Interviewer: The target is the cyclin N-terminal domain of human Cyclin-F: QASQAVSKQQVFSVQKGLNDTMRYILIDWLVEVATMKDFTSLCLHLTVECVDRYLRRRLVPRYRLQLLGIACMVICTRFISKEILTIREAVWLTDNTYKYEDLVRMMGEIVSALEGKI

The starting antibody Fv, numbered sequentially along each chain, is: VH: EVQLVQSGAEVKKPGASVKVSCKASGYSSVGQVIHWVRQAPGQGLEWIGGITTFRGEAKYRQKFQGRVTMTADTSTSTVYMELSSLRSEDTAVYYCARTSALLWLQLGGPGSFVWGQGTLVTVSS VL: DVQVTQSPSSLSASVGDRVTITCRSSQSINFGDGINFLSWYLHKPGKAPQLLIYESTRLASGVPDRFSGSGSGTDFTLTISSLQPEDFATYYCMQNYLSPPTFGQGTKVEIK

Co-folded model of the target and the binder:
Amino acid sequence: QASQAVSKQQVFSVQKGLNDTMRYILIDWLVEVATMKDFTSLCLHLTVECVDRYLRRRLVPRYRLQLLGIACMVICTRFISKEILTIREAVWLTDNTYKYEDLVRMMGEIVSALEGKI
Amino acid sequence: EVQLVQSGAEVKKPGASVKVSCKASGYSSVGQVIHWVRQAPGQGLEWIGGITTFRGEAKYRQKFQGRVTMTADTSTSTVYMELSSLRSEDTAVYYCARTSALLWLQLGGPGSFVWGQGTLVTVSS
Amino acid sequence: DVQVTQSPSSLSASVGDRVTITCRSSQSINFGDGINFLSWYLHKPGKAPQLLIYESTRLASGVPDRFSGSGSGTDFTLTISSLQPEDFATYYCMQNYLSPPTFGQGTKVEIK
């Protein structure tokens, strides 16, 4: 209980306009993507860890939260999964809310923020 | 462009069933909910139920429990609503409408509906 | 279920008039940090409902700025600053924060 409460505070300490409910809604969606793509629970956990690590370091506007989530998954599948999540698939899964170039840029921002330690 | 295209108008006799289709194009089934809403002549909008398109999990307003069935076919990106034991008061325009489970990524804005064109169902004696 | 109640049920107005429609939910629909999942739709016979306002105050793409939304929590208002001929229609509010989504009864705006 206390451990979870501290973790939530640390994740959002940099953020403006994001709350824990938004994070859980994002995670529920990532679960559905992982289920559709038959990705492992390890892949999903590492994706969520990647999201949380990024949120501790960079301000993310609400409308970019989904982009962050799917970009983290794209990256993590390349290290963990036999089958990758392609960038084009990831864009399509967001209903084309973001462009291919936005996702590529987000991936670069993630790698930079996490110093390549995925 | 995202579109919801519904099947054509139907004329049915009391006691029959009607099955209305709603085909989605331009987006994935993941993270989507299709709602069904109807409007009887001179009446307001009435929510009937909704279905998650990927999982195919449906929930119905209690008024329609036992008469309505919703199904999803992800291979064709089509959702169906079947309403049985039709009565004259079921005469209405039936709309499908899409929203995202994430609430903040939908066309037009978070939590809003993207509507199909509507299907007139007439139940006549 | 969250009940959503509109007022008035109908009104008569002339082109150029300012129109105000209210919507009240039976419980708060505030998602957090001032976000309220209340939408306003314009509906004409034979057409699909058209989104005007989302998140209680935000104007949908392509909608004229004579439409505005205000309010939070349980009390919400749609304002049309100067009615145009195409604005004579029925208006609905809808909450989609708490399942199931629910609509107001509608407000018919008629030409005087």

Designer: Every structure and binding verdict here comes from computation, not from experiment.

Interviewer: What does heavy G31N do? The glycine's backbone hydrogen-bonds to target E32.

Designer: The mutant is predicted to bind worse, and it cannot be placed reliably on the target. The loop may need glycine's small size or backbone freedom. The starting design remains the running best.

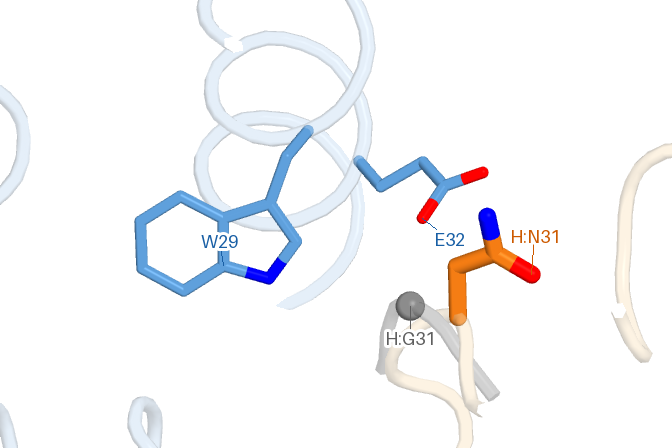
Heavy G31N near target W29 and E32, with the old side chain gray, the new one orange and target residues blue. Only one of the repeated predictions is pictured each time, with dashes for its possible hydrogen bonds; some don't hold up in repeat predictions, and the text doesn't count them.

Interviewer: What about heavy L105F with light R58N? The leucine has no stable contact, and the arginine sits near the like-charged target R62.

Designer: Predicted binding is essentially unchanged, so neither swap stays. The phenylalanine meets target Q66, T94, D95 and T97, and the asparagine finds no partner. Losses elsewhere, including heavy R98's salt bridge to target D95, may cancel the gains.

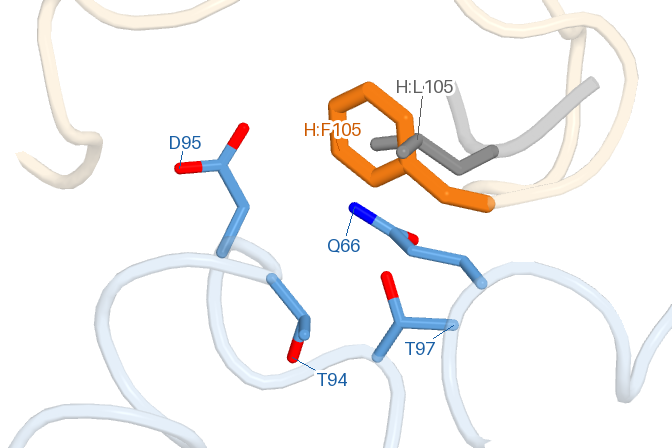
Heavy L105F with target Q66, T94, D95 and T97.

Interviewer: And heavy Y27R, where the tyrosine grazes target W92 and D95?

Designer: That is expected to reduce affinity. The antibody shifts, and the arginine lies against target W92 and pairs with E89, but also approaches K37. Repulsion or the shift may outweigh the new salt bridge.

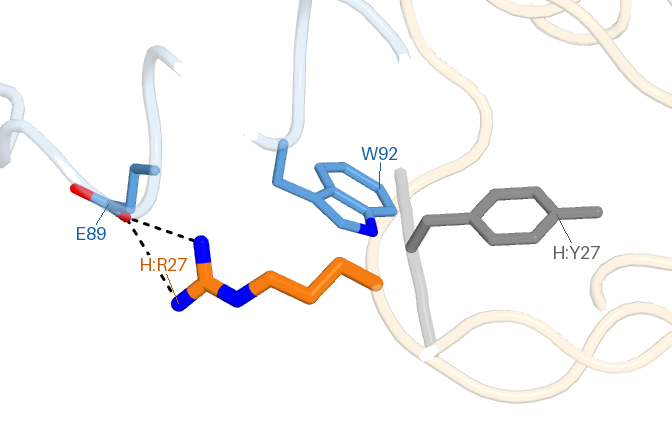
Heavy Y27R with target E89 and W92, the old binder overlaid on the new pose.

Interviewer: Heavy Q32 hydrogen-bonds to target D95, and heavy R55 forms a salt bridge with target E32. How do heavy Q32Y and R55H fare?

Designer: Predicted binding is probably reduced. In a shifted pose, the tyrosine has no lasting partner, while the histidine touches target Y24 and hydrogen-bonds to D28. That seems a poor exchange for two bonds to acidic residues.

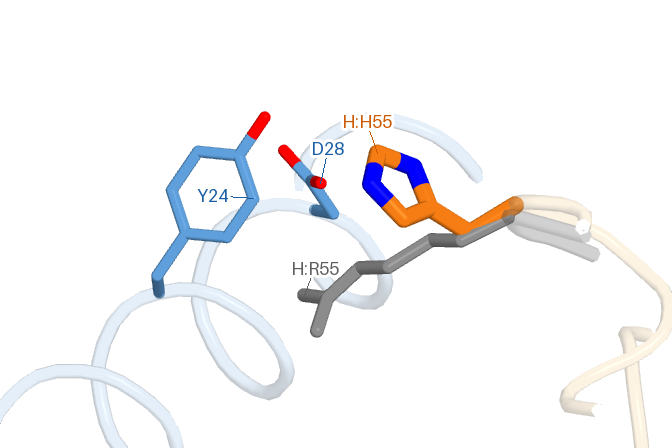
Heavy R55H with target Y24 and D28, the old binder overlaid on the new pose.

Interviewer: What about heavy W104I with light F31I? The tryptophan rests on target I25 and L65, the phenylalanine on target T21, M22 and I25.

Designer: This mutant is predicted to bind far better and becomes the running best. Heavy I104 contacts target M22 and makes a backbone hydrogen bond to R62. Light I31 only brushes that arginine, but light D33 gains a salt bridge to it. The pose shifts, so less bulk may let the loops settle, though neither swap can be credited alone.

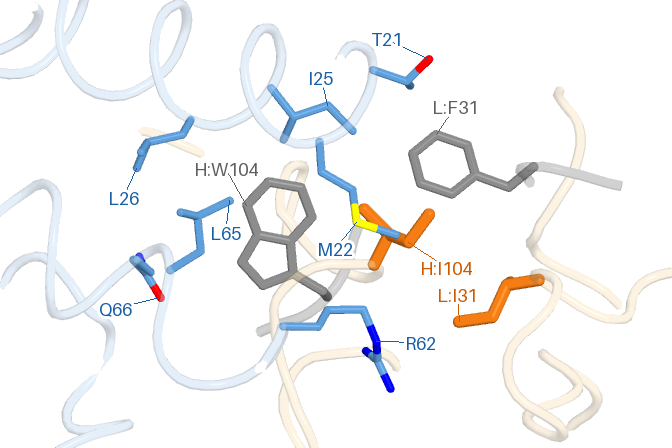
Heavy W104I and light F31I with target M22, I25, R62, L65 and their neighbours.

Interviewer: And heavy Q32S, at the glutamine that bonds to target D95?

Designer: Predicted binding holds about level, so glutamine stays. Serine loses the bond, but heavy Q106 picks up target Q66, T94 and T97, which may compensate.

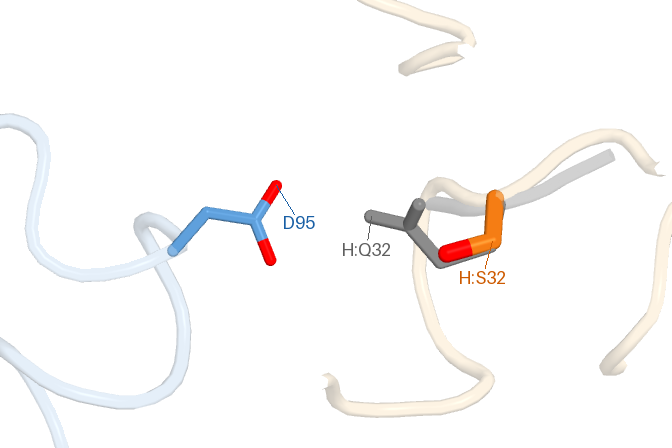
Heavy Q32S with target D95.

Interviewer: How about heavy L102F with light I31W? The leucine touches target I25, W29 and Q66, and the isoleucine skims target R62.

Designer: The modelled interface deteriorates. The phenylalanine reaches target I25, L26, L65 and Q66, and the tryptophan target N19, T21, M22 and I25. But the pose moves and heavy I104 loses both its contacts, suggesting that the rings crowd this patch.

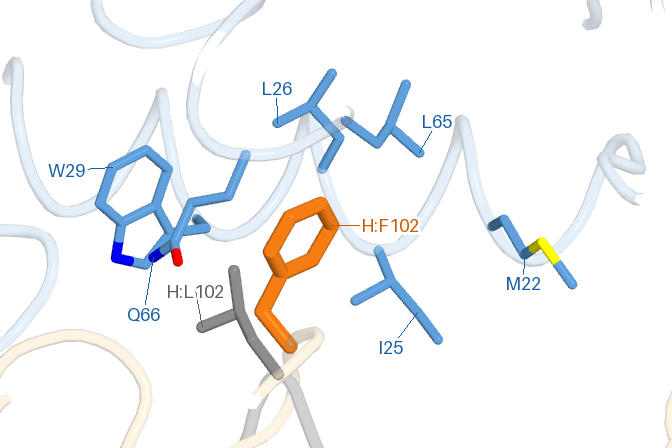
Heavy L102F with target M22, I25, L26, W29, L65 and Q66.

Interviewer: Heavy S28 lies against target W92, and heavy V30 against target W29, E32, V33 and M36. What do heavy S28G and V30H do?

Designer: They are expected to reduce affinity sharply. Glycine loses its hold, and histidine sits among target W29, M36, W92 and L93. Heavy G31 and F54 both let go of target E32. The histidine may be too large or the glycine too flexible.

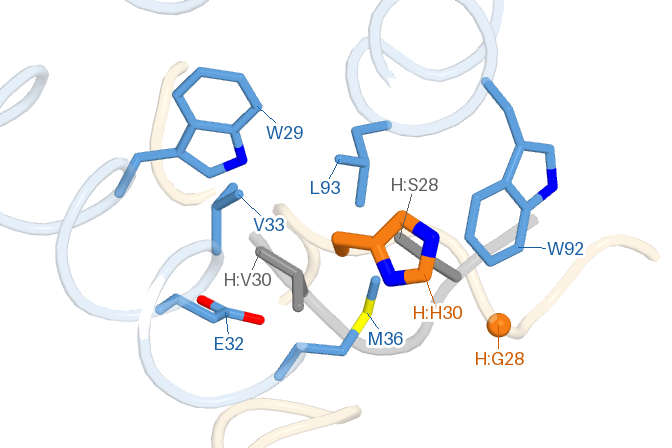
Heavy V30H and S28G with target W29, E32, V33, M36, W92 and L93.

Interviewer: And heavy Q106S? The glutamine only grazes target R62, Q66 and T97.

Designer: Predicted binding is reduced. Serine makes faint contact with target R62 and Y63, and light D33 loses its salt bridge to target R62, so the cost may be indirect.

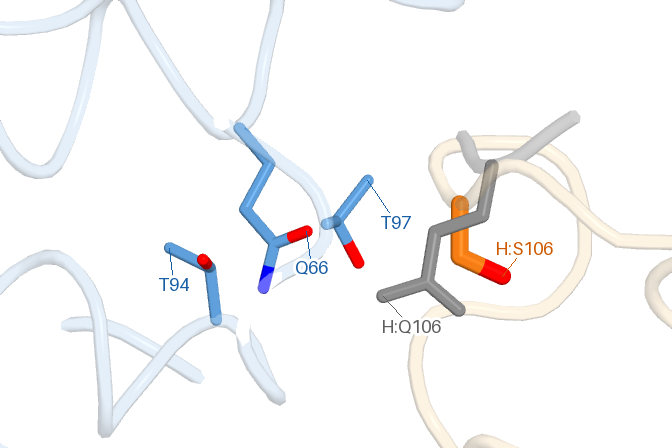
Heavy Q106S with target Q66, T94 and T97.

Interviewer: What about heavy L105F with light I31L? Heavy L105 now rests on target M22, I25, L26 and L65, while light I31 brushes target R62.

Designer: The modelled interface improves slightly, and both swaps join the running best. The phenylalanine keeps those contacts, adds target R62 and Q66, and makes a backbone hydrogen bond to target Y98. Light L31 settles against target M22 and R62. Either swap could help, but this time the ring sits on a hydrophobic surface that plausibly suits it.

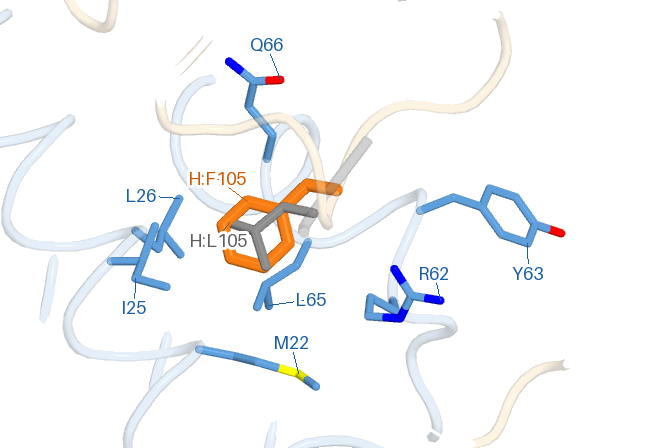
Heavy L105F with target M22, I25, L26, R62, Y63, L65 and Q66.

Interviewer: And heavy A101K with heavy Q106K? The alanine skims target I25, and the glutamine hydrogen-bonds to target Q66 and T97.

Designer: Expected affinity hardly moves, and neither is kept. Heavy K101 forms salt bridges with target D28 and E32. Heavy K106 retains the glutamine's bonds and adds target T94 and D95. The cost of stripping water from these charges may offset their pairing.

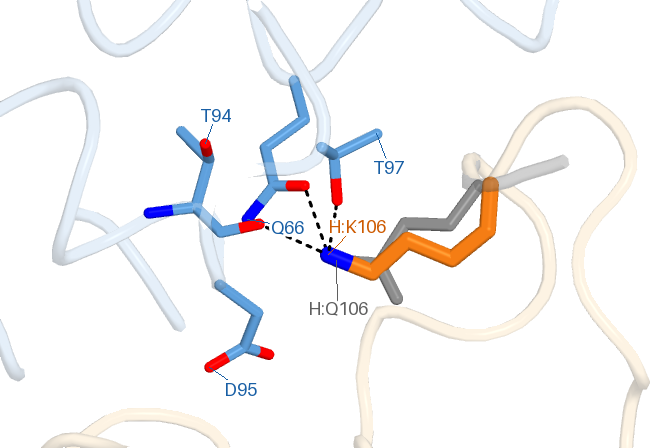
Heavy Q106K with target Q66, T94, D95 and T97.

Interviewer: How does heavy Y27I fare? The tyrosine still just grazes target W92 and D95.

Designer: It is expected to enhance affinity and becomes the running best. Isoleucine touches the same pair just as lightly, so its own contacts don't explain the gain. The effect may be indirect, as heavy Q106 trades its hydrogen bond to target T97 for bonds to D95 and the T94 backbone.

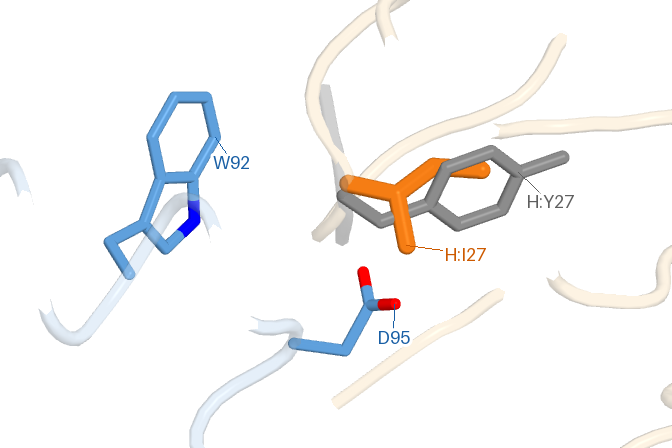
Heavy Y27I with target W92 and D95.

Interviewer: What about heavy A101K with light L98D? The alanine brushes target I25, and the leucine has no regular partner.

Designer: Predicted binding is about the same. The lysine pairs with target D28, and the aspartate stays unengaged. Heavy R55 loses its bond to the target D28 backbone, one of several losses that may even things out.

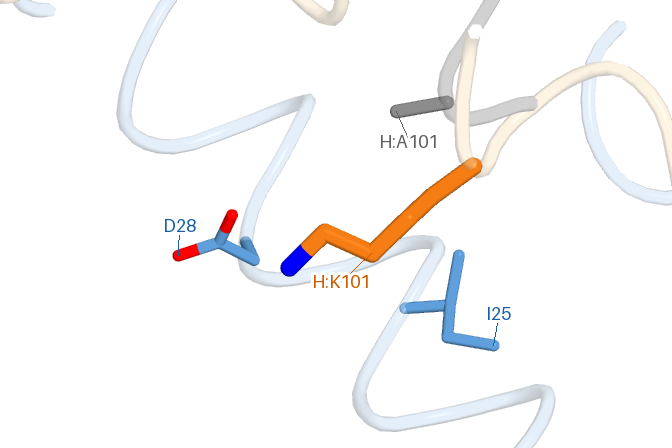
Heavy A101K with target I25 and D28.

Interviewer: And heavy A101K with light D33G, where the aspartate pairs with target R62?

Designer: The modelled interface is comparable to the running best. The lysine bridges to target D28 and E32, while glycine gives up target R62. That salt bridge appears dispensable here.

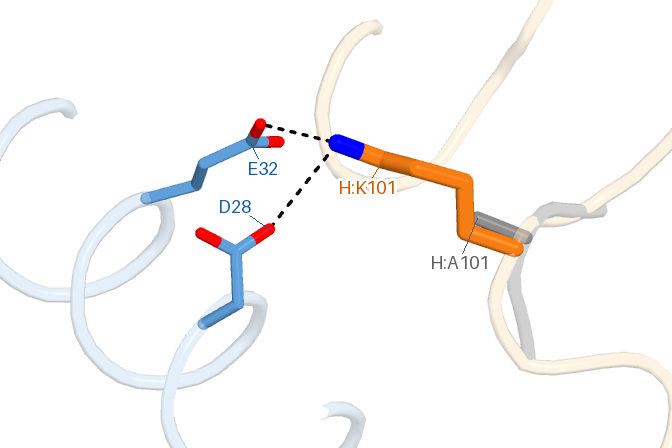
Heavy A101K with target D28 and E32.

Interviewer: What does heavy A101K do alone, replacing that light touch on target I25?

Designer: Predicted binding is effectively unchanged, so alanine stays. Both salt bridges form, but heavy V30, R55 and F105 each lose a contact. The lysine may be competing for acids that heavy R55 already serves.

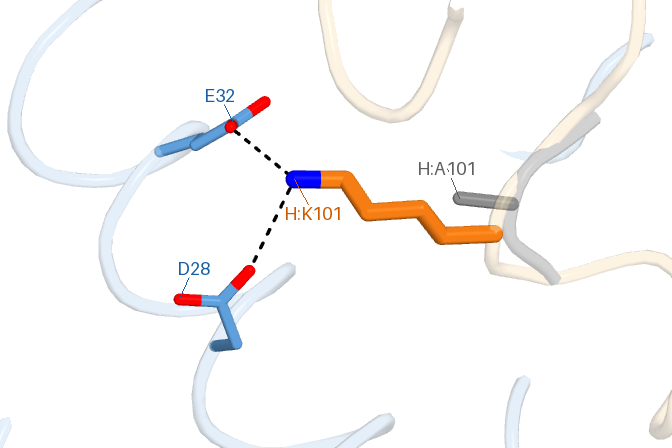
Heavy A101K beside target D28 and E32.

Interviewer: How about heavy I27Y with heavy T99G? The isoleucine skims target W92 and D95, and the threonine has no stable target contact.

Designer: The mutant is predicted to bind far worse, with no trustworthy placement to inspect. It undoes a favourable swap, and glycine may also loosen the heavy CDR3 loop.

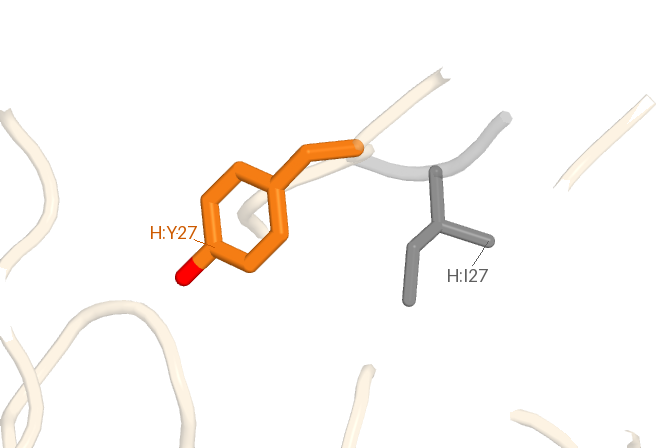
Heavy I27Y, the old binder overlaid on the new pose, with no target residue close enough to draw.

Interviewer: Which design comes out best overall?

Designer: The one carrying heavy Y27I, W104I and L105F with light F31L. It is predicted to bind far better than the start, with a confidently modelled interface: VH: EVQLVQSGAEVKKPGASVKVSCKASGISSVGQVIHWVRQAPGQGLEWIGGITTFRGEAKYRQKFQGRVTMTADTSTSTVYMELSSLRSEDTAVYYCARTSALLIFQLGGPGSFVWGQGTLVTVSS VL: DVQVTQSPSSLSASVGDRVTITCRSSQSINLGDGINFLSWYLHKPGKAPQLLIYESTRLASGVPDRFSGSGSGTDFTLTISSLQPEDFATYYCMQNYLSPPTFGQGTKVEIK

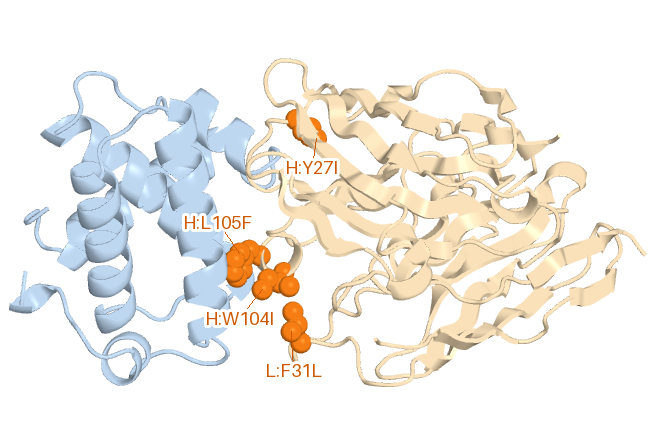
The final complex, target pale blue and binder pale orange, with side chains that differ from the start as orange spheres.

Interviewer: So what does this target want from a binder?

Designer: The predictions favor carefully sized hydrophobic side chains around target M22, I25, L26 and L65: phenylalanine at heavy 105, with aliphatic residues at heavy 102, heavy 104 and light 31. These preferences come from paired swaps, so individual contributions are uncertain.

Along target E32 to M36, they favor keeping compact heavy V30 and G31 beside aromatic heavy F54, with heavy R55 pairing with target D28 and E32. Target D95 takes polar or positive partners in heavy Q32, R98 and Q106. At heavy 27, isoleucine is preferred to tyrosine or arginine.

They argue against enlarging heavy G31, combining heavy S28G with V30H, shortening heavy Q106 to serine, or adding aromatic rings at heavy 102 and light 31 together. Extra salt bridges from heavy 101 bring no predicted gain, so fit appears to matter more here than added charge.